# Mutations in a nanobody designed against peptidyl-tRNA hydrolase

Target, peptidyl-tRNA hydrolase: MEREIVQYHIVNSDLIKAYNVPSSKMSVQIGHGCTIIAVEYGHTNLFKEWYGERGNKQKKIVLRGKEKELNKLIELGAIPVYDNGINHVPPGSMTEVVFPPMPKEEAPKIIKRLQIYNG

Starting nanobody, numbered sequentially rather than by an antibody scheme: QVQLVESGGGLVQPGGSLRLSCAASGFEFRYVNTGWFRQDPGKEREFVAALIGGDGDTAYADSVKGRFTISRDNAKNTLYLQMNNPKPEDTAVYYCARIRLPRRDDFLKNVKYWGQGTQVTVSS

In silico complex, binder last:
Amino acid sequence: MEREIVQYHIVNSDLIKAYNVPSSKMSVQIGHGCTIIAVEYGHTNLFKEWYGERGNKQKKIVLRGKEKELNKLIELGAIPVYDNGINHVPPGSMTEVVFPPMPKEEAPKIIKRLQIYNG
Amino acid sequence: QVQLVESGGGLVQPGGSLRLSCAASGFEFRYVNTGWFRQDPGKEREFVAALIGGDGDTAYADSVKGRFTISRDNAKNTLYLQMNNPKPEDTAVYYCARIRLPRRDDFLKNVKYWGQGTQVTVSS
């Protein structure tokens, strides 16, 4: 394996705190993010490499961030994921943002300062 | 604030070459999808070339394949269109753009930000 390629997810910690969103529901939102990236980026060389070339095994890293940070990540290329099924959460709330697969060493600096989402 | 500023347009002879540049502020080309479009007076803008963030995959309109090359310089945060062997039908205003999604048949619908445009005229 020559370089580490990672799909980054950043869950909305403001939303989780405000509505006490359980990790089981956030897991579904991460799944939505994976689906979006596969549909929109599955044809790209970096996605194909991440998916199974050169020993890659679809590594994902799930971080947490405040909504302000997620908005900055969107401007850096992340794709927002919105909810339509979490109890007591306003419809259309942004639950996470997800990047297409990228080399870990090329990740924006803001990603390196975010904490791991551990439920 | 996001800005895209094109430069390098002008008059070129058929068979010559011209390089367009696009300087960006508010985002980095290396992370996002971008492209070049062009417009004849009275017509819709049409896709010319796209460059995918990250690995730099490219896509080209059939009319320019083999003649035009899209590229970027990440250190200068600048996108380029190298126009080799231009033809009179390449005469248009050329626009730099940031694109949300990398699907070719949706590029125009996926433009997030437009530049101001630069005129290219290929003499007959």
């Amino acid at each position: 394996m020559e370089r580490e390629i990672v799909q980054y997810h950043i869950v909305n910690s403001d939303l989780i705190k405000a509505y006490n969103v359980p990790s089981s529901k956030m897991s579904v939102q991460i799944g939505h993010g994976c689906t979006i990236i596969a549909v929109e980026y599955g044809h790209t060389n970096l996605f194909k490499e991440w998916y199974g070339e050169r020993g890659n095994k679809q590594k994902k890293i799930v971080l947490r961030g405040k909504e302000k940070e997620l908005n900055k990540l969107i401007e850096l290329g992340a794709i927002p994921v919105y909810d339509n099924g979490i109890n007591h959460v306003p419809p259309g709330s942004m639950t996470e943002v997800v990047f297409p697969p990228m080399p870990k060493e090329e990740a924006p600096k803001i990603i390196k300062r975010l904490q791991i989402y551990n439920g | 604030q996001v800005q895209l500023v094109e430069s390098g347009g002008g008059l070129v002879q058929p068979g010559g070459s011209l390089r367009l540049s696009c300087a960006a502020s508010g985002f980095e080309f290396r992370y996002v999808n971008t492209g070049w479009f062009r417009q004849d007076p009275g017509k819709e803008r049409e896709f010319v070339a796209a460059l995918i963030g990250g690995d730099g995959d490219t896509a080209y309109a059939d009319s320019v394949k083999g003649r035009f090359t899209i590229s970027r310089d990440n250190a200068k945060n600048t996108l380029y269109l190298q126009m080799n062997n231009p033809k009179p039908e390449d005469t248009a205003v050329y626009y730099c753009a940031r694109i949300r999604l990398p699907r070719r048949d949706d590029f125009l619908k996926n433009v997030k930000y437009w530049g101001q445009g630069t005129q290219v005229t290929v003499s007959s």

All structures and binding effects described here are computed, and none is measured.

(1) Binder leucine 101, which lies in CDR3 against target Glu40, is mutated to phenylalanine. The variant is predicted to far outperform the starting design and becomes the reference, the best design so far, on which the next variant is built. Phe101 keeps the contact with Glu40 and also reaches target Tyr41 and Ile79, while the backbone of binder Arg100 gains a hydrogen bond to Tyr41. The larger, flat ring probably covers nonpolar surface that leucine leaves exposed.

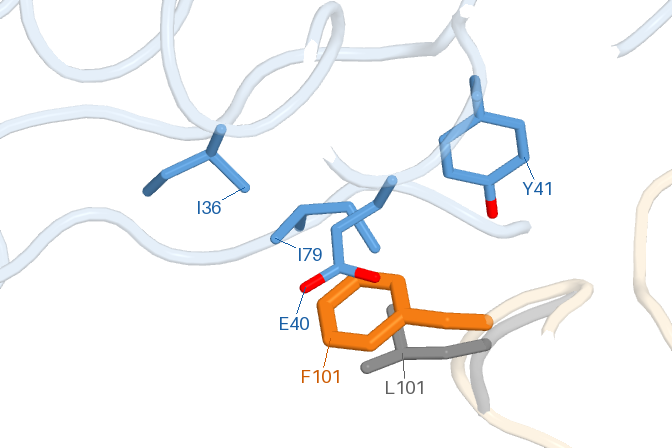
Leucine 101 to phenylalanine, with the old side chain in gray, the new one in orange, and target Ile36, Glu40, Tyr41 and Ile79 in blue. Here and below, any dashes link polar atoms that lie close in one sampled model; a bond that most other predictions lack is treated as absent in the text.

(2) Binder arginine 103, a CDR3 residue that rests on target Glu40 and forms a salt bridge with it, is mutated to tyrosine. The mutation greatly weakens predicted binding, and the reference stands. The variant cannot be placed reliably on the target, so its contacts are unknown. A neutral tyrosine cannot supply the charge pair with Glu40, which may account for the loss.

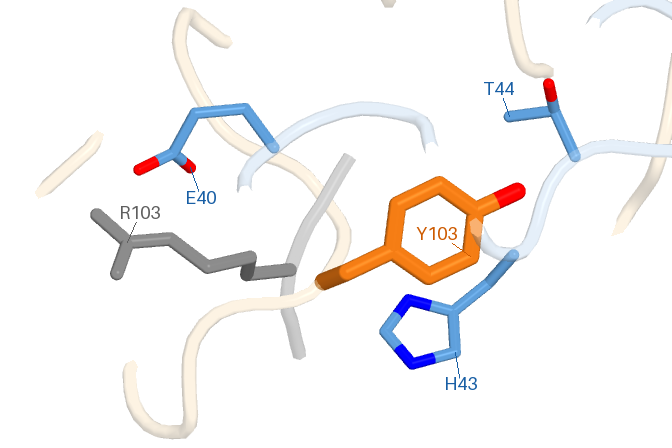
Arginine 103 to tyrosine, with target Glu40, His43 and Thr44.

(3) Binder glycine 54 in CDR2, which only grazes target Leu46, is mutated to leucine. The prediction is that this favors complex formation, and the variant becomes the reference. Leu54 lies against target Met102 and Glu106, and binder Arg30 forms a salt bridge with Glu106. Nearby, binder Asp55 gives up a salt bridge with target Arg3, moves clear of the like-charged Glu49, and hydrogen-bonds to the backbone of Asn45 and Leu46. The gain plausibly comes from filling empty space, helped by this rearrangement.

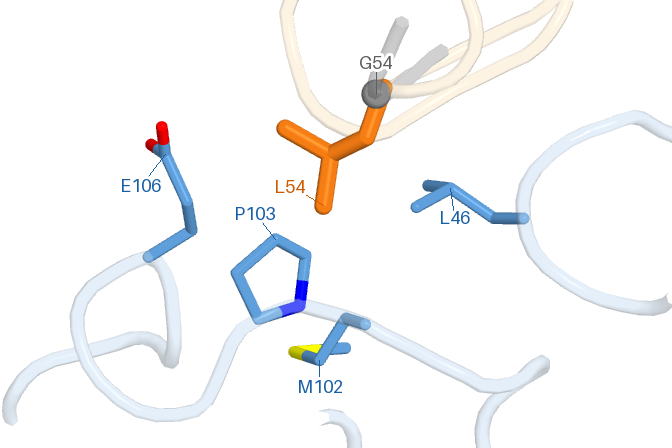
Glycine 54 to leucine, with target Leu46, Met102, Pro103 and Glu106.

(4) Binder phenylalanine 101, which now touches target Ile36, Glu40, Tyr41 and Ile79, is mutated to lysine. The variant is computed to underperform the reference and is dropped. Lys101 forms a salt bridge with Glu40 but loses the other three partners, and binder Arg100 loses its bond to Tyr41. Nonpolar coverage appears to be worth more here than an added charge pair.

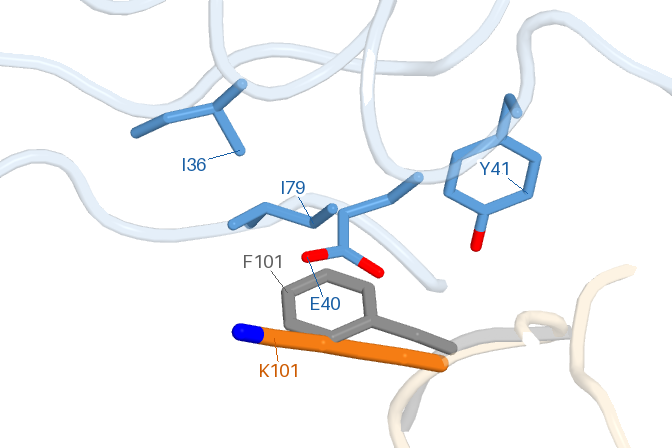
Phenylalanine 101 to lysine, with target Ile36, Glu40, Tyr41 and Ile79.

(5) Three binder mutations are combined: tyrosine 31 to methionine, phenylalanine 101 to methionine and proline 102 to threonine. Tyr31 in CDR1 touches target Leu76 and Pro108 and hydrogen-bonds to the Glu106 backbone. Phe101 sits as before, and Pro102 rests on target Tyr41 and His43, with a backbone hydrogen bond to the latter. The set weakens modelled binding and is not kept. Met31 meets target Phe99, Met102 and Pro108, Met101 retains only Glu40, and Thr102 bonds to Glu40 while touching Tyr41. Binder Arg103 also loses its salt bridge. The poorer CDR3 fit may be responsible, but the three effects are not separated.

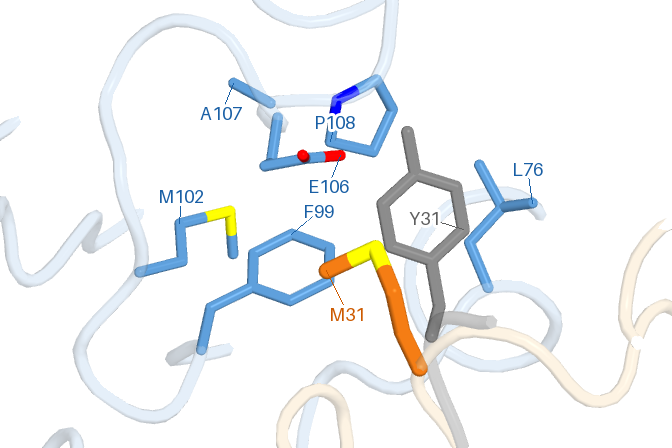
Tyrosine 31 to methionine, with target Leu76, Phe99, Met102, Glu106 and Pro108.

(6) Binder proline 102, seated on target Tyr41 and His43, is mutated to tyrosine. This is expected to strongly disfavor complex formation, and proline is retained. Tyr102 touches both residues and target Thr44, but the backbone hydrogen bond to His43 disappears. Binder Arg100 also loses its bond to Tyr41, and Phe101 its contact with target Ile36. The compact, rigid proline probably holds CDR3 in a shape that serves its neighbors.

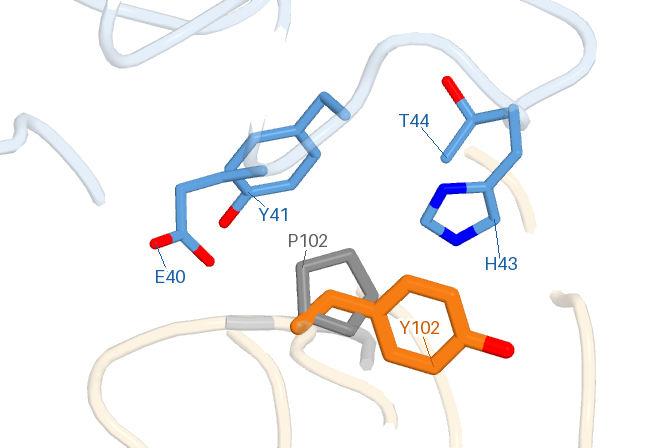
Proline 102 to tyrosine, with target Glu40, Tyr41, His43 and Thr44.

(7) Binder arginine 98 in CDR3 is mutated to tyrosine. The arginine lies along target Glu75, forms a salt bridge with it, and hydrogen-bonds to the backbone of Ile74 and Glu75. In the prediction the variant falls below the reference, which stays in place. Tyr98 keeps only the bond to Ile74. A single hydroxyl is probably a poor substitute for a charged group with several hydrogen-bond donors.

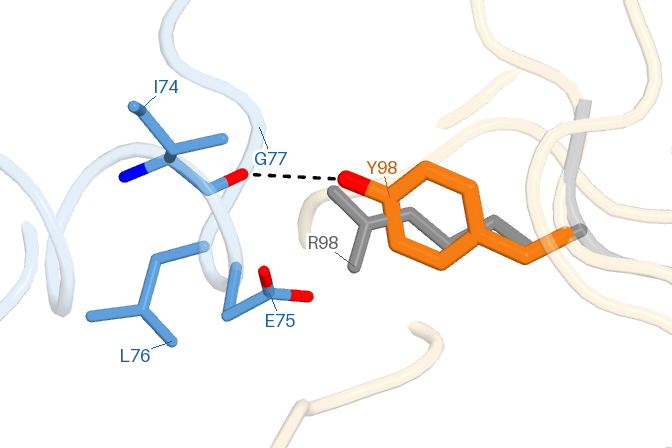
Arginine 98 to tyrosine, with target Ile74, Glu75, Leu76 and Gly77.

(8) The binder receives threonine 34 to serine in CDR1, leucine 54 to glycine in CDR2 and aspartate 106 to asparagine in CDR3. Of the old residues, only Leu54 steadily contacts the target, at Met102 and Glu106. The mutations weaken computed binding and are discarded. Gly54 merely brushes target Leu46, and binder Arg30 loses its salt bridge with target Glu106. Removal of the leucine is the likeliest cause, given variant 3, although the other two mutations may contribute.

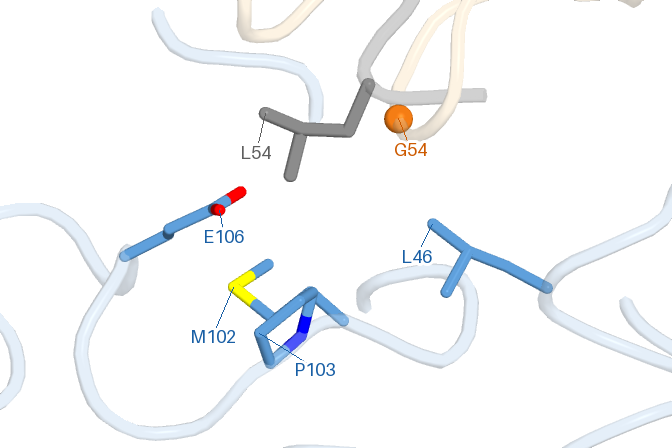
Leucine 54 to glycine, with target Leu46, Met102, Pro103 and Glu106.

(9) Binder glutamate 28 is mutated to arginine, tyrosine 31 to aspartate and aspartate 55 to leucine. Glu28 in CDR1 makes marginal contact with target Leu76, Tyr31 engages Leu76, Glu106 and Pro108, and Asp55 bonds to the target backbone at Asn45 and Leu46. The combination is predicted to strongly disfavor complex formation and is not carried forward. No dependable model of the complex emerges. Replacing a ring with a charge beside nonpolar residues could be costly, as could removing the Asp55 hydrogen bonds, but no single mutation can be blamed.

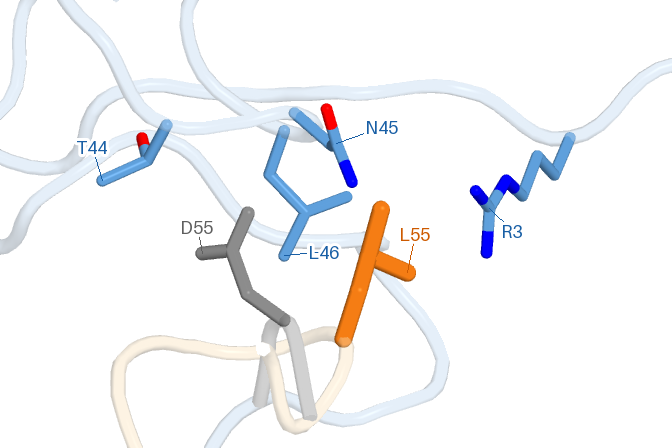
Aspartate 55 to leucine, with the variant laid onto the reference pose beside target Arg3, Thr44, Asn45 and Leu46.

(10) Three mutations fall in binder CDR3: arginine 98 to serine, proline 102 to glutamate and lysine 112 to alanine. Arg98 and Lys112 both form salt bridges with target Glu75, and Pro102 sits on target Tyr41 and His43. The variant is predicted to fall far short of the reference and is dropped. Its position on the target is too uncertain to assign contacts. Removing two positive charges and adding a negative one probably suits this acidic surface poorly, and the loop may also miss its proline.

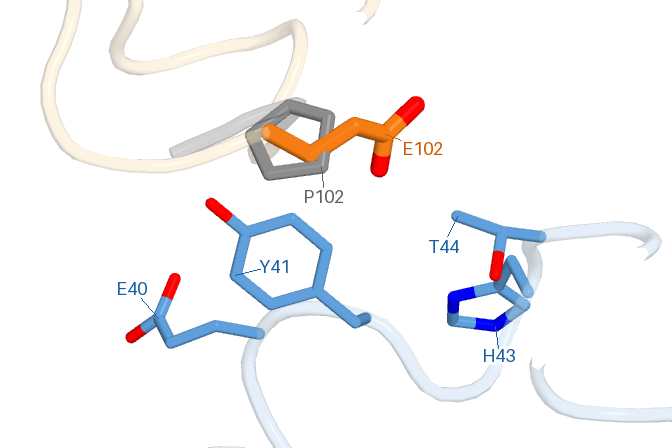
Proline 102 to glutamate, with target Glu40, Tyr41, His43 and Thr44.

(11) Binder proline 102, in contact with target Tyr41 and His43, is mutated to threonine, this time alone. The mutation weakens predicted binding, and the reference is unchanged. Thr102 touches Tyr41, keeps the backbone bond to His43, and adds hydrogen bonds to His43 and the target's Glu40 backbone. However, it no longer packs against His43, and binder Phe101 again loses target Ile36. The extra polar contacts apparently do not make up for the shape that proline provides.

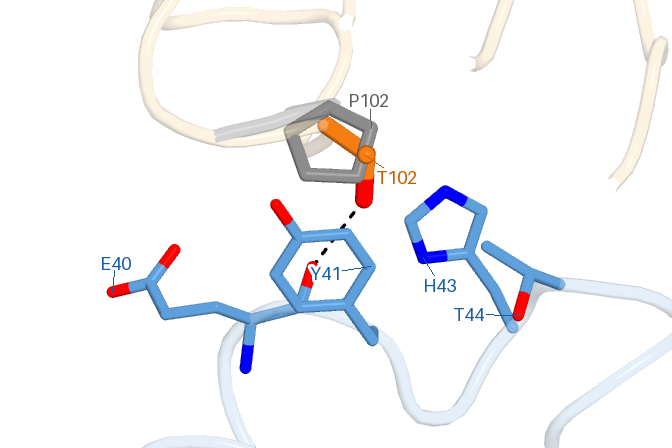
Proline 102 to threonine, with target Glu40, Tyr41, His43 and Thr44.

(12) The binder receives aspartate 57 to serine in CDR2, with arginine 104 to proline and phenylalanine 107 to tryptophan in CDR3. None of the old residues has a lasting target contact in the reference. Together the mutations are expected to favor complex formation, and all three enter the new reference. Pro104 takes over the packing against target His43 from Pro102, Ser57 lightly touches target Asn45, and Trp107 makes no steady contact. Binder Arg100 loses its bond to target Tyr41, so that bond seems dispensable. A second proline may stiffen CDR3, but its contribution is not isolated.

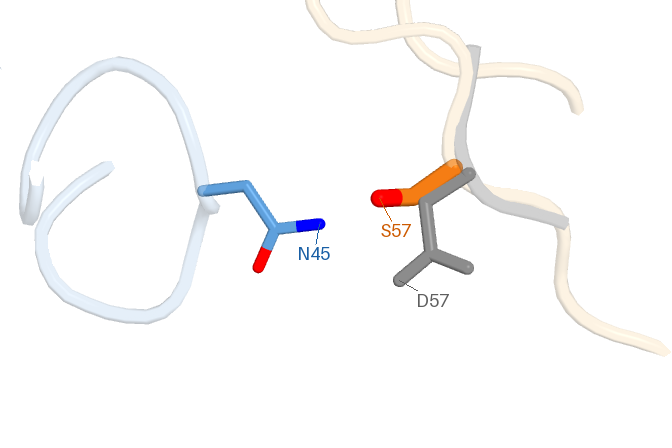
Aspartate 57 to serine, with target Asn45.

(13) Binder tyrosine 31, which rests on target Leu76 and Pro108 and bonds to the Glu106 backbone, is mutated to phenylalanine. The variant is computed to roughly match the reference, and tyrosine stays. Phe31 preserves both packing contacts without the hydrogen bond, suggesting that the ring matters more than the hydroxyl.

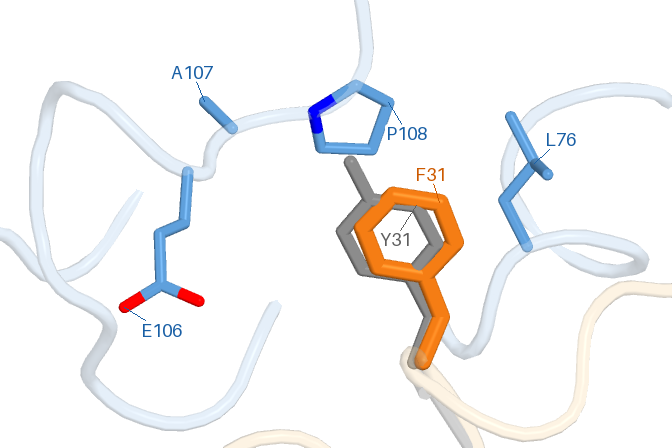
Tyrosine 31 to phenylalanine, with target Leu76, Glu106, Ala107 and Pro108.

(14) Binder aspartate 55 is mutated to tyrosine. The aspartate fits against target Thr44, Asn45 and Leu46 and hydrogen-bonds to the backbone of the last two. The mutation greatly weakens modelled binding and is not kept. Tyr55 bonds to target Arg3 and touches Arg3 and Leu46, but the backbone bonds are gone. Binder Ile52 and Arg103 also lose their packing against target Thr44 and Glu40, respectively. A short carboxylate is well suited to the exposed amides at the start of a helix, a role that the bulky ring probably cannot fill.

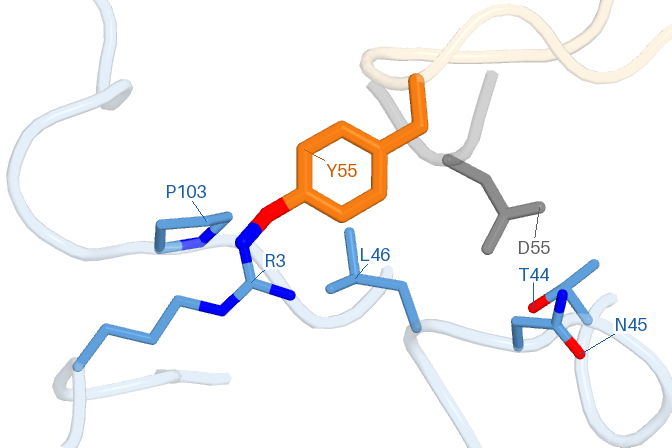
Aspartate 55 to tyrosine, with target Arg3, Thr44, Asn45 and Leu46.

(15) Binder tyrosine 113 in CDR3, which hydrogen-bonds to target Glu75, is mutated to threonine. This is predicted to leave complex formation essentially unaffected, and the reference is retained. Thr113 has no persistent target contact. The lost bond seems to contribute little, perhaps because binder Arg98 already engages Glu75.

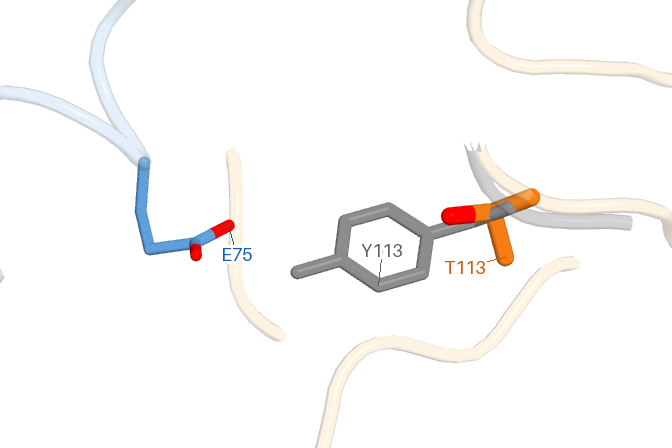
Tyrosine 113 to threonine, with target Glu75.

The best design overall is variant 12, which is predicted to bind far better than the starting nanobody and has a confidently modelled interface. It carries glycine 54 to leucine, aspartate 57 to serine, leucine 101 to phenylalanine, arginine 104 to proline and phenylalanine 107 to tryptophan.

Final sequence: QVQLVESGGGLVQPGGSLRLSCAASGFEFRYVNTGWFRQDPGKEREFVAALIGLDGSTAYADSVKGRFTISRDNAKNTLYLQMNNPKPEDTAVYYCARIRFPRPDDWLKNVKYWGQGTQVTVSS

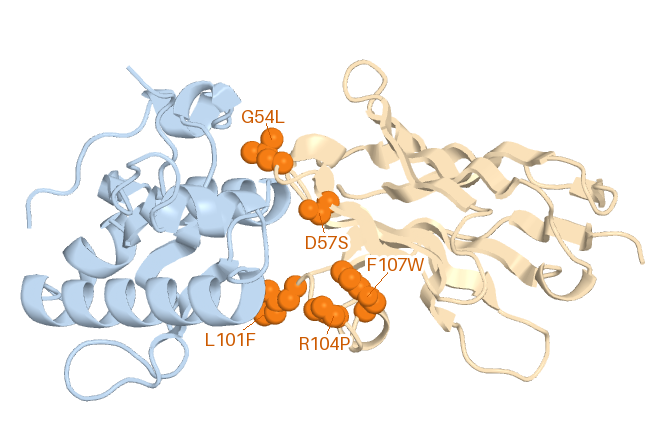
The final complex, with the target in pale blue, the binder in pale orange and the side chains that differ from the start as orange spheres.

Against this target, the predictions favor a CDR3 that combines nonpolar fit with positive charge. This means an aromatic ring at binder position 101 against target Ile36, Glu40 and Ile79, a proline at 102 beside target Tyr41 and His43, and arginines at 98 and 103 paired with target Glu75 and Glu40. In CDR2 they favor leucine over glycine at 54, facing target Met102 and Glu106, and aspartate at 55 for the backbone of target Asn45 and Leu46. In CDR1, either tyrosine or phenylalanine at 31 covers target Leu76 and Pro108. Binder Ser57, Pro104 and Trp107 are supported only as a group, while the hydrogen bonds of Tyr31 and Tyr113 each appear optional. The predictions argue against trading either arginine or Asp55 for tyrosine, placing lysine at 101, or replacing Pro102, even with a residue that makes more hydrogen bonds.